# Nanobody variants against a thiol-disulfide isomerase (thioredoxin)

Target, a thiol-disulfide isomerase or thioredoxin: MRGYDRRTFLTATGAAVTALSGCTQLPGSRDGPGASGDGDAGTGDGAQTLDTLDVGGSPGETMAVVPDGTVTLLDFFATYCAPCKPQMAELREVRSAFPDVHMLSITWERDAATVRSFWREYDGTWPVAMDPEVETGPVYDVRALPTMLVVDADGAETWRHKGLAAAATIETELEAARQ

Starting nanobody, numbered sequentially like the target: QVQLQESGGGLVQAGGSLRLSCAASGRNSIFFTMGWYRQAPGKEREFVATIGLFGSADYADSVKGRFTISRDNAKNTVYLQMNSLKPEDTAVYYCAAGQPSSVDEPVRNPEDYEYWGQGTQVTVSS

Predicted complex (target, then binder):
């Protein structure tokens, strides 16, 4: 259903293009979210951003979750999630093989020290961000951890995987998304 | 080490309102499901309400329309707004937290909750 596009985004009757409240445009812009929120572009704002931690290969700067114009690999994880530990080795291989992909790990945890320790212990060589308000969960419909998504340069999700994923599988999907 | 601390209980007249809070503490203590249970004297602990991480909620029939569960994930806190209170609502209210396999699934079974608070007394006088 576009889906979801009914010009006016209201069912009722012609609710008309009214508006503003609905569309302004949608909260959550873009498919991806906007300033913390939207499927089609936000209400007057750019891509959703998160602050990364300054640890290992994570730069400690604000990053877009899904920037325009590049392929993105999102990794939703938690430090207490058993399969998330071996996943780190697979993701290191992916980072090395695809250095130009926008790669971001996201946790909903609130304790930065625990996340920093995890990144050091398991040698994280790519950015990690915290989202303690859990704004990214509903936006990307993440229902279990770990979950990974590949999003192409146009912002379309092309692959989703729940649980441990091998580097070779992830790399195949990243290469497909580049096409 | 996870700890749950309830607050907001007290004495209130029938028809009144109270708001319970439960703050969870401990490293990496975000929980996929949080809920409220209650136990009146001489009775078994019973389910009141539960809420998943994204806000999906479920309620016992006896409280639907009167009680509202909500959560603030950044504060790791769950709330129970109790309106139109009746003497039958008198009980110790317990907060519970768990990690079911789905992050936003409401869960009623108390065996699926790993952590429990010490309880807060709610007394509704006629």
């Amino acid at each position: 259903m576009r889906g979801y596009d009914r010009r006016t985004f209201l069912t009722a009757t012609g609710a008309a293009v009214t508006a503003l409240s609905g569309c302004t445009q949608l909260p959550g812009s873009r498919d991806g979210p906007g300033a913390s929120g939207d499927g089609d572009a936000g209400t007057g704002d750019g891509a959703q951003t998160l602050d990364t931690l300054d640890v290992g290969g994570s730069p400690g700067e604000t990053m877009a979750v899904v920037p325009d114009g590049t392929v993105t690999l999102l990794d939703f994880f938690a430090t207490y999630c058993a399969p998330c530990k071996p996943q780190m080795a697979e993701l290191r291989e992916v980072r090395s093989a695809f250095p130009d992909v926008h790669m971001l790990s996201i946790t909903w945890e609130r304790d930065a020290a625990t996340v920093r320790s995890f990144w050091r212990e398991y040698d994280g060589t790519w950015p990690v961000a915290m989202d303690p308000e859990v704004e990214t969960g509903p936006v990307y419909d993440v229902r279990a951890l770990p979950t990974m998504l590949v999003v192409d340069a146009d912002g379309a999700e092309t692959w989703r995987h729940k649980g441990l994923a091998a580097a070779a599988t992830i790399e195949t999907e990243l290469e497909a998304a580049r096409q | 080490q996870v700890q749950l601390q309830e607050s907001g209980g007290g004495l209130v007249q029938a028809g009144g309102s109270l708001r319970l809070s439960c703050a969870a503490s401990g490293r990496n203590s975000i929980f996929f499901t949080m809920g409220w249970y209650r136990q009146a004297p001489g009775k078994e602990r019973e389910f009141v309400a539960t809420i998943g991480l994204f806000g999906s909620a479920d309620y016992a029939d006896s409280v639907k329309g009167r009680f509202t569960i909500s959560r603030d994930n950044a504060k790791n806190t769950v709330y129970l707004q109790m309106n139109s209170l009746k003497p039958e609502d008198t009980a110790v209210y317990y907060c519970a937290a768990g990690q079911p396999s789905s992050v936003d699934e409401p869960v009623r079974n108390p065996e699926d909750y790993e952590y429990w608070g010490q309880g807060t007394q709610v007394t509704v006088s006629s």

All structures and binding outcomes here were computed predictions, not measurements.

## The loops around target Trp108 and Arg143

Step 1 made Ile30Val in the binder's CDR1, where isoleucine rested against target Trp108. The change was best read as neutral for predicted binding, and the starting design remained the running best. Valine, one carbon smaller, left Trp108 and only grazed target Val134, while binder Phe32 lost its contact with target Leu145. That packing apparently contributed little in this design.

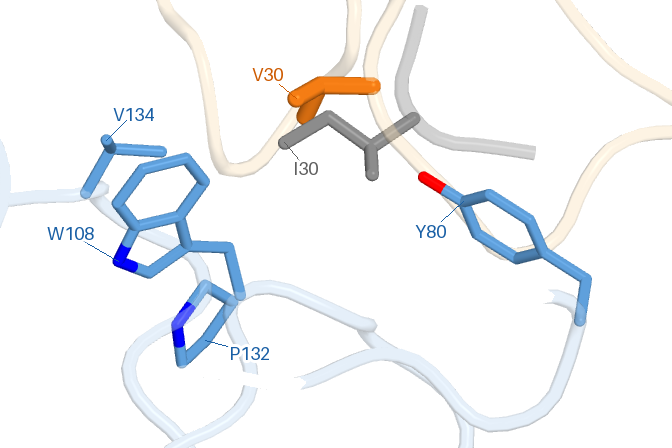
Ile30Val, with the old side chain in gray, the new one in orange, and target Tyr80, Trp108, Pro132 and Val134 in blue. Each close-up shows one of several predicted models, with close polar atoms joined by dashes; the text goes by what most predictions agree on, which may be fewer bonds.

Step 2 made Phe54Thr in CDR2. The phenylalanine lay against target Trp108, Val134, Gly137, Pro138, Val142 and Arg143. In predicted binding, the variant was severely impaired, and it was set aside. It could not be placed reliably on the target, probably because a small, polar threonine could not cover the largely nonpolar patch that the ring had spanned.

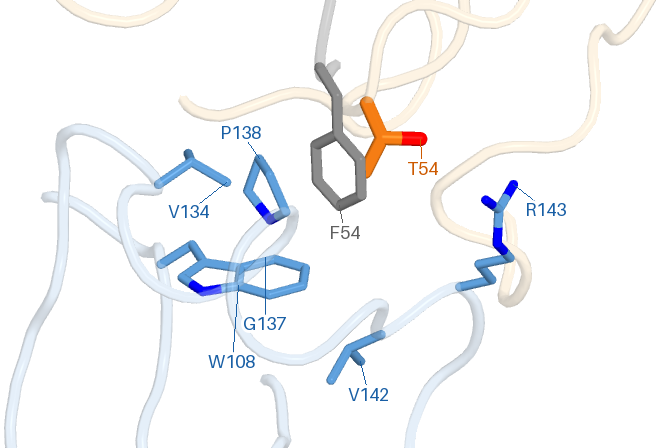
Phe54Thr, shown with target Trp108, Val134, Gly137, Pro138, Val142 and Arg143.

Step 3 made Ser56Arg + Gln99Asn. Binder Ser56, in CDR2, had no lasting target contact, and Gln99, in CDR3, brushed target Tyr80. Against the running best, the pair was predicted to bind more weakly and was dropped. The binder shifted, with Asn99 still brushing Tyr80 and Arg56 close to target Arg143. Repulsion between the arginines was a plausible cause, though neither change was tested alone.

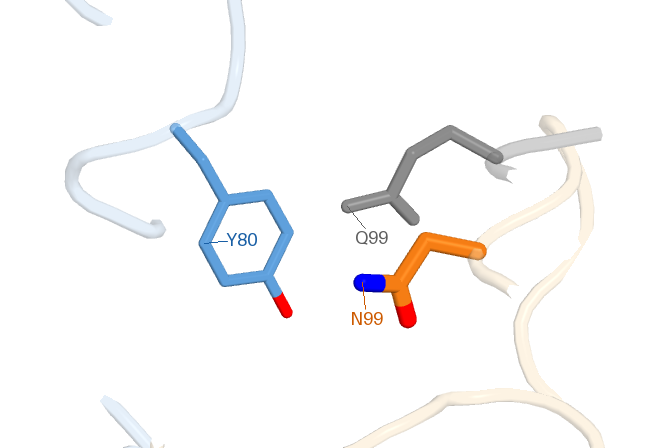
Gln99Asn, shown with target Tyr80.

Step 4 made Leu53Val in CDR2, where leucine sat against target Trp108 and Val134. This amounted to a large downgrade in predicted binding and was not kept. No dependable model of the complex emerged. Valine is also hydrophobic, but it is shorter and branches nearer the backbone, so leucine's reach and shape likely mattered.

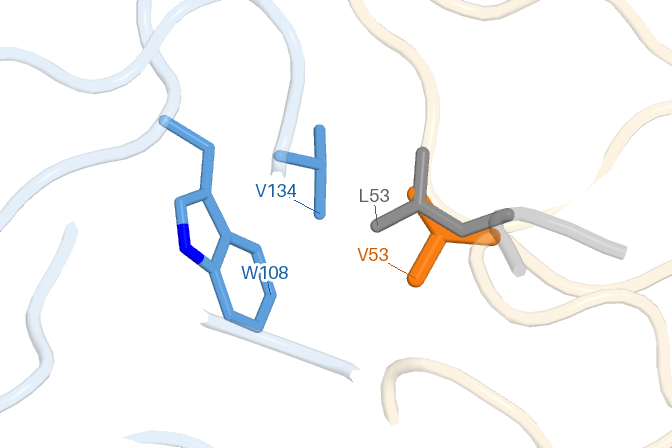
Leu53Val, shown with target Trp108 and Val134.

Step 5 made Phe54Tyr, adding a hydroxyl to the ring that met target Trp108, Val134, Gly137, Pro138, Val142 and Arg143. In modelled binding, the variant was improved, and it became the running best. Tyrosine stayed against Val134, Gly137 and Pro138 and hydrogen-bonded to the target backbone at Gly137 and Val142. Binder Gln99 also gained a hydrogen bond to target Tyr80. The hydroxyl probably anchored the ring by satisfying backbone groups beside the nonpolar patch.

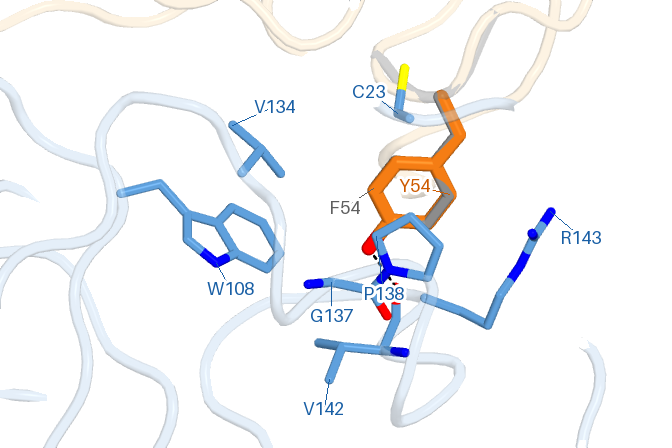
Phe54Tyr, with the old binder laid onto the new pose, near target Trp108, Val134, Gly137, Pro138 and Val142.

Step 6 made Ser102Gly in CDR3, where serine only skimmed target Arg143. Against the running best, expected binding was about equivalent, so serine stayed. Glycine skimmed Arg143 in the same way, and binder Val103 picked up contact with target Trp108. The serine hydroxyl seemed to add little.

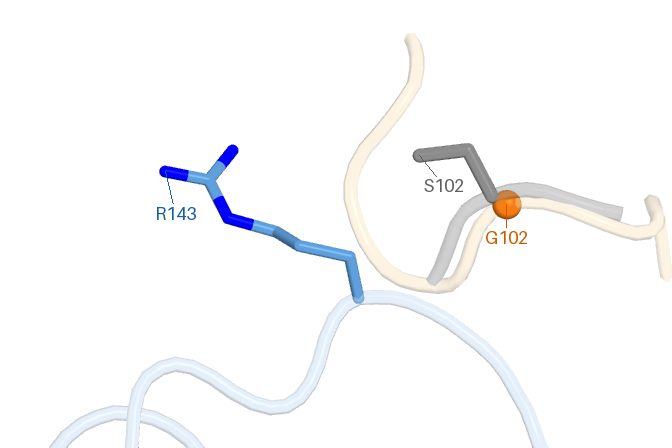
Ser102Gly, shown with target Arg143.

Step 7 made Leu53Asp, replacing the leucine that leaned on target Trp108 and Val134. It counted as a large downgrade to computed binding and was discarded. The variant had no convincing placement on the target. Like valine, aspartate lacked leucine's nonpolar reach, and burying its charge would probably have added a cost for shedding water.

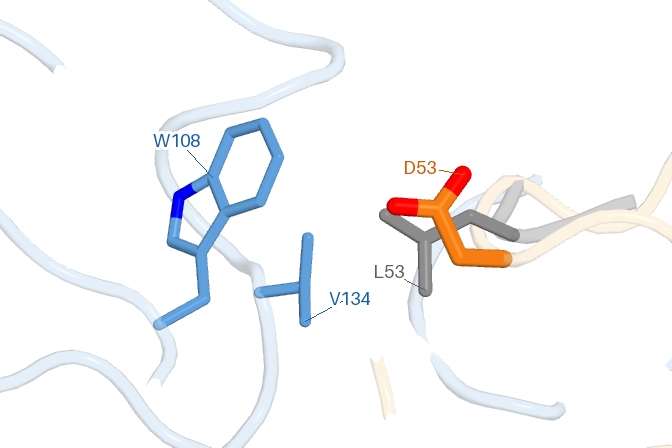
Leu53Asp, laid onto the earlier design's pose, with target Trp108 and Val134.

## The CDR2 tip near target Gly137 and Pro138

Step 8 made Gly55Glu, at a binder position with no consistent target contact. Predicted binding was essentially unchanged, and glycine was retained. Glutamate found no stable partner either, which may explain why it was tolerated. Binder Ser29 came against target Glu109, and binder Val103 against target Trp108, without evident benefit.

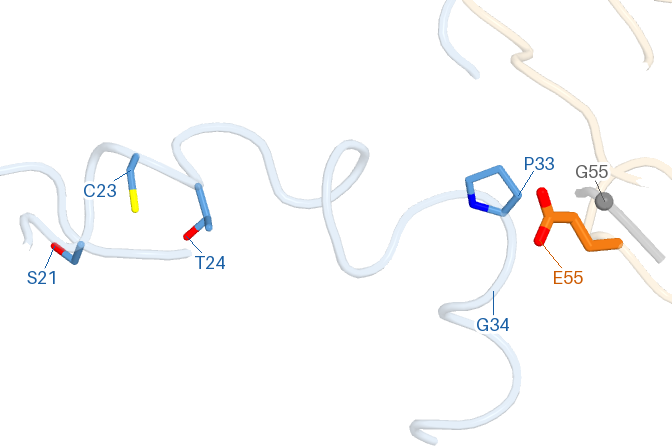
Gly55Glu, shown with target Ser21, Cys23, Thr24, Pro33 and Gly34.

Step 9 made Tyr54Leu. The tyrosine covered target Val134, Gly137 and Pro138 and hydrogen-bonded to the backbone of Gly137 and Val142. Compared with the running best, predicted binding was far weaker, so tyrosine stayed. In a shifted pose, leucine touched only Gly137 and Pro138, although binder Val103 gained contact with target Trp108. Losing both the flat ring and its hydroxyl was the likely cause.

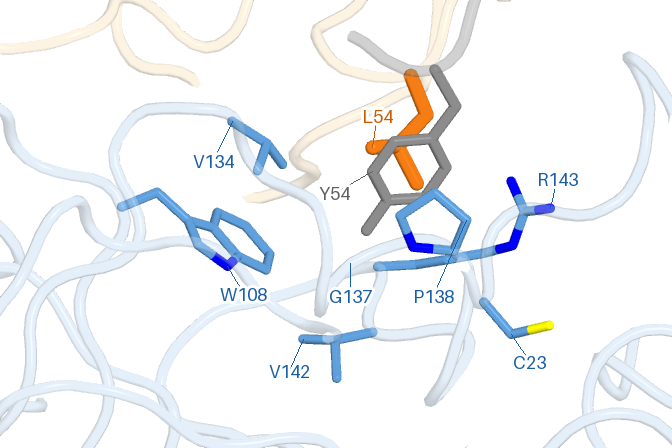
Tyr54Leu, shown with target Trp108, Val134, Gly137, Pro138 and Val142.

Step 10 made Tyr54Ile, starting from the same tyrosine contacts. The prediction was a large downgrade to binding, and the change was dropped. The binder moved, setting isoleucine against target Gly137, Pro138 and Arg143. Binder Arg27 gained a salt bridge to target Asp111, and binder Phe32 and Gln99 met target Tyr80, while binder Ala74 lost a backbone hydrogen bond to target Arg110. The added contacts apparently could not replace an anchored aromatic ring.

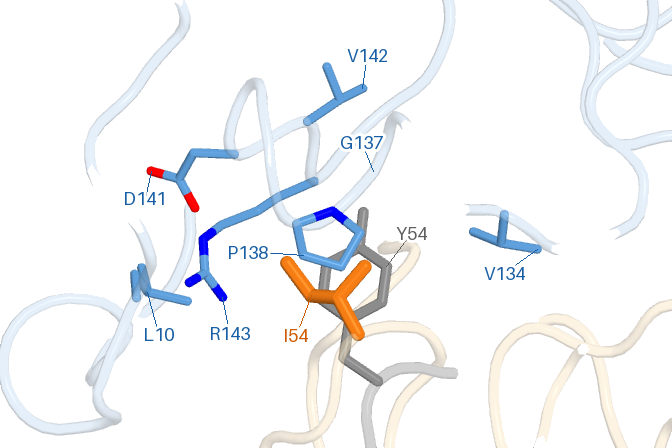
Tyr54Ile, shown with target Val134, Gly137, Pro138, Val142 and Arg143.

## Polar contacts of CDR1 and CDR3

Step 11 made Ser29Thr in CDR1, where serine had no regular target partner. In predicted binding, the variant was improved and became the running best. The Thr29 backbone hydrogen-bonded to target Arg110. Binder Ile30 gained a backbone hydrogen bond to target Tyr80 and contact with target Glu109. Binder Ala74 traded its backbone bond with Arg110 for one to the backbone of target Pro132, and binder Gln99 lost its bond to Tyr80. Since the gains were mostly through backbone, the branched threonine may have steadied a favorable loop shape.

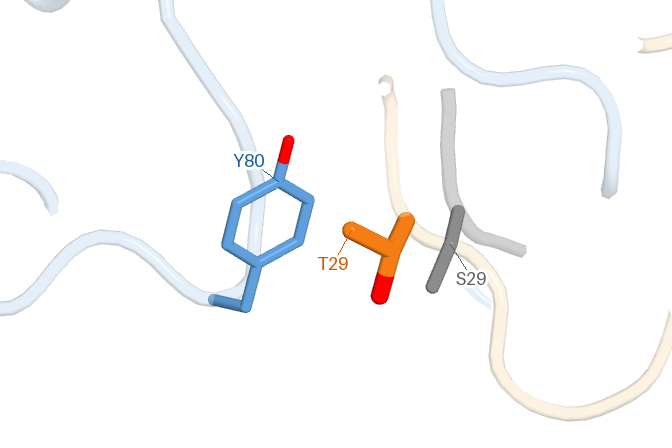
Ser29Thr, shown with target Tyr80.

Step 12 made Ser102Glu, at the CDR3 serine that lightly touched target Arg143. This read as an upgrade to modelled binding and was carried forward. Glutamate formed a salt bridge with Arg143. Its length and negative charge, which neither serine nor glycine offered, probably suited this basic part of the target.

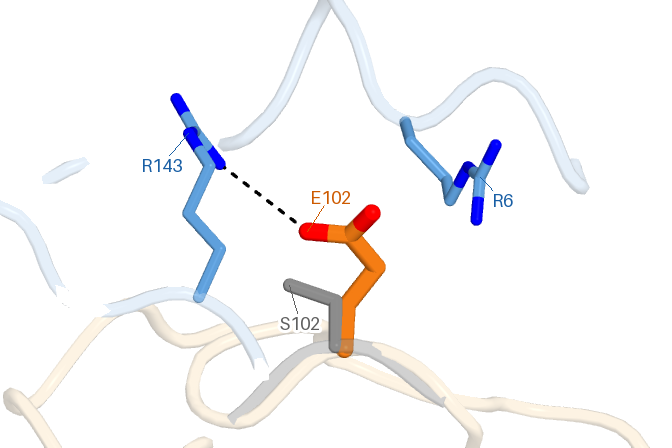
Ser102Glu, with the old binder laid onto the new pose, near target Arg6 and Arg143.

## The central patch and its flanks

Step 13 made Ile51Asn + Tyr54Leu. Binder Ile51 had no persistent target contact, whereas Tyr54 lay against target Trp108, Val134, Gly137 and Pro138 and bonded to the Val142 backbone. Against the running best, the pair was predicted to bind far more weakly and was discarded. No trustworthy pose was obtained. Tyr54Leu had been very costly alone in step 9 and might have sufficed here, leaving the effect of Ile51Asn unknown.

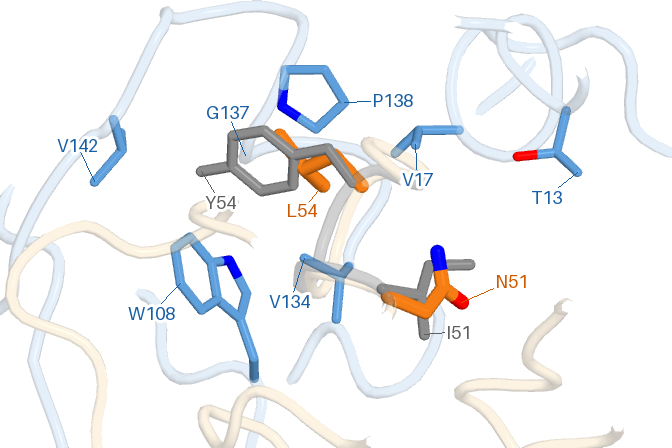
Ile51Asn + Tyr54Leu, laid onto the earlier design's pose, with target Trp108, Val134, Gly137, Pro138 and Val142.

Step 14 made Pro106Tyr, at a CDR3 position that did not steadily engage the target. It came out as a large downgrade to predicted binding, so proline stayed. The complex could not be modelled with confidence. Direct contacts did not explain this, but proline restricts the backbone and may have held CDR3 in shape.

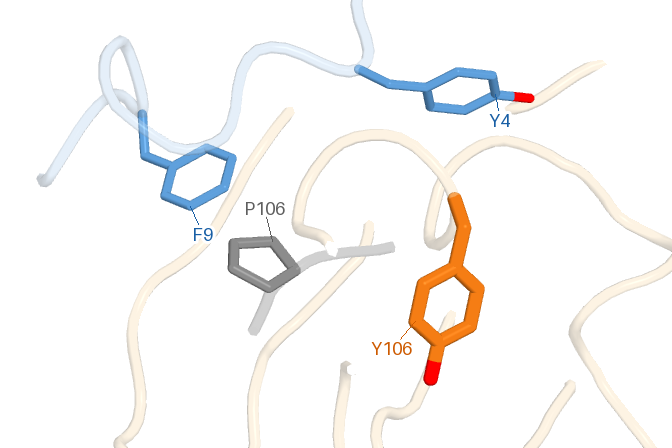
Pro106Tyr, laid onto the earlier design's pose, with target Tyr4 and Phe9.

Step 15 made Asp58Leu in CDR2, where aspartate had no settled target contact. Computed binding was about unchanged, and the running best stood. Leucine likewise found no partner, but the pose shifted. Binder Gln99 regained its hydrogen bond to target Tyr80, and binder Glu102 lost its salt bridge to target Arg143. These may have offset each other, or the bridge may have been dispensable.

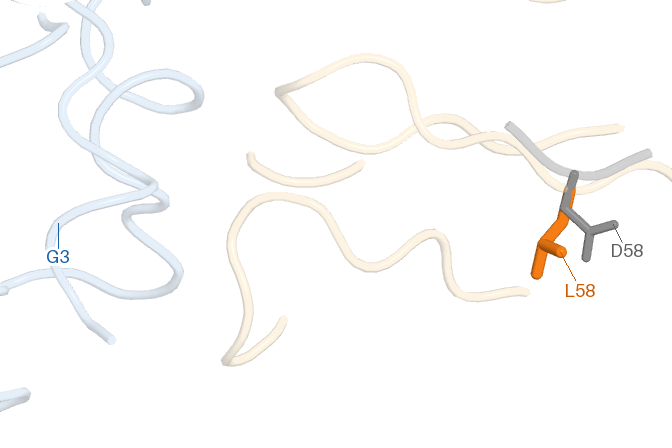
Asp58Leu, shown with target Gly3.

Step 16 made Arg27Thr + Ser101Glu. Binder Arg27 grazed target Arg110, and binder Ser101 grazed target Arg143 and Ala144. Relative to the running best, predicted binding was stronger, and both changes were kept. In a shifted pose, the Thr27 backbone hydrogen-bonded to Arg110, and Glu101 lay against target Lys162 in a salt bridge. Binder Asn28 gained a hydrogen bond to the backbone of target Asp111 and contact with target Thr114. Either the new charge pair or the removal of a positive charge near Arg110 could have helped, as the changes were not separated.

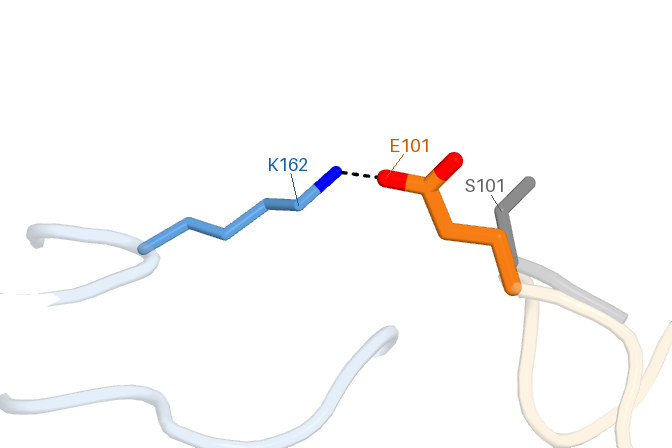
Ser101Glu, shown with target Lys162.

Step 17 made Tyr54Phe. The tyrosine contacted target Trp108, Val134, Gly137 and Pro138 and bonded to the backbone of Gly137 and Val142. In expected binding, the variant was impaired, and tyrosine was retained. Phenylalanine kept the packing and also touched Val142, but the hydrogen bonds were gone, and binder Asn28 left target Thr114. This mirrored step 5 and suggested that the hydroxyl added something beyond the ring.

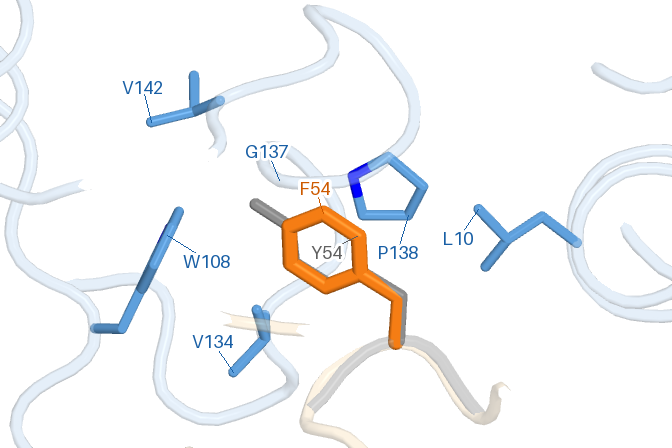
Tyr54Phe, with the old binder laid onto the new pose, near target Trp108, Val134, Gly137, Pro138 and Val142.

## The whole interface

The best design overall carried Arg27Thr + Ser29Thr + Phe54Tyr + Ser101Glu + Ser102Glu. It was predicted to bind far better than the starting design, and its interface was modelled with confidence.

Its sequence: QVQLQESGGGLVQAGGSLRLSCAASGTNTIFFTMGWYRQAPGKEREFVATIGLYGSADYADSVKGRFTISRDNAKNTVYLQMNSLKPEDTAVYYCAAGQPEEVDEPVRNPEDYEYWGQGTQVTVSS

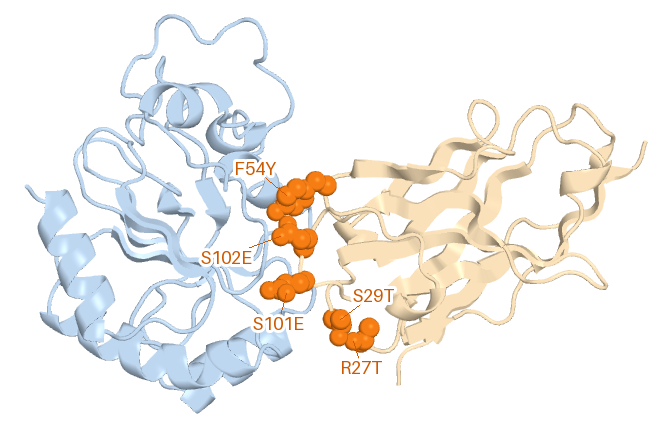
The whole final complex, with the target in pale blue, the binder in pale orange and the side chains that differ from the start as orange spheres.

The predictions most clearly favored a close fit between CDR2 and the target patch around Trp108, Val134, Gly137 and Pro138. At binder position 54 they favored an aromatic ring, preferably tyrosine, whose hydroxyl reached the target backbone at Gly137 and Val142. At position 53 they favored hydrophobic leucine over shorter or charged replacements.

In CDR1, they favored threonine at binder position 29, in a loop that hydrogen-bonded to target Tyr80 and the stretch from Glu109 to Asp111. In CDR3, they favored glutamate at position 102, although its salt bridge to target Arg143 did not persist in the final model. Binder Thr27 and Glu101, facing target Arg110 and Lys162 respectively, were supported only as a pair. Binder Val103 shared a backbone hydrogen bond with Arg143 in both the starting and final designs.

The predictions disfavored the nonaromatic residues tried at position 54, valine or aspartate at 53, and tyrosine in place of binder Pro106. Positive charge near target Arg143 also looked unfavorable, though that rested on a paired change. Ile30Val, Gly55Glu, Asp58Leu and Ser102Gly were tolerated but brought no predicted gain.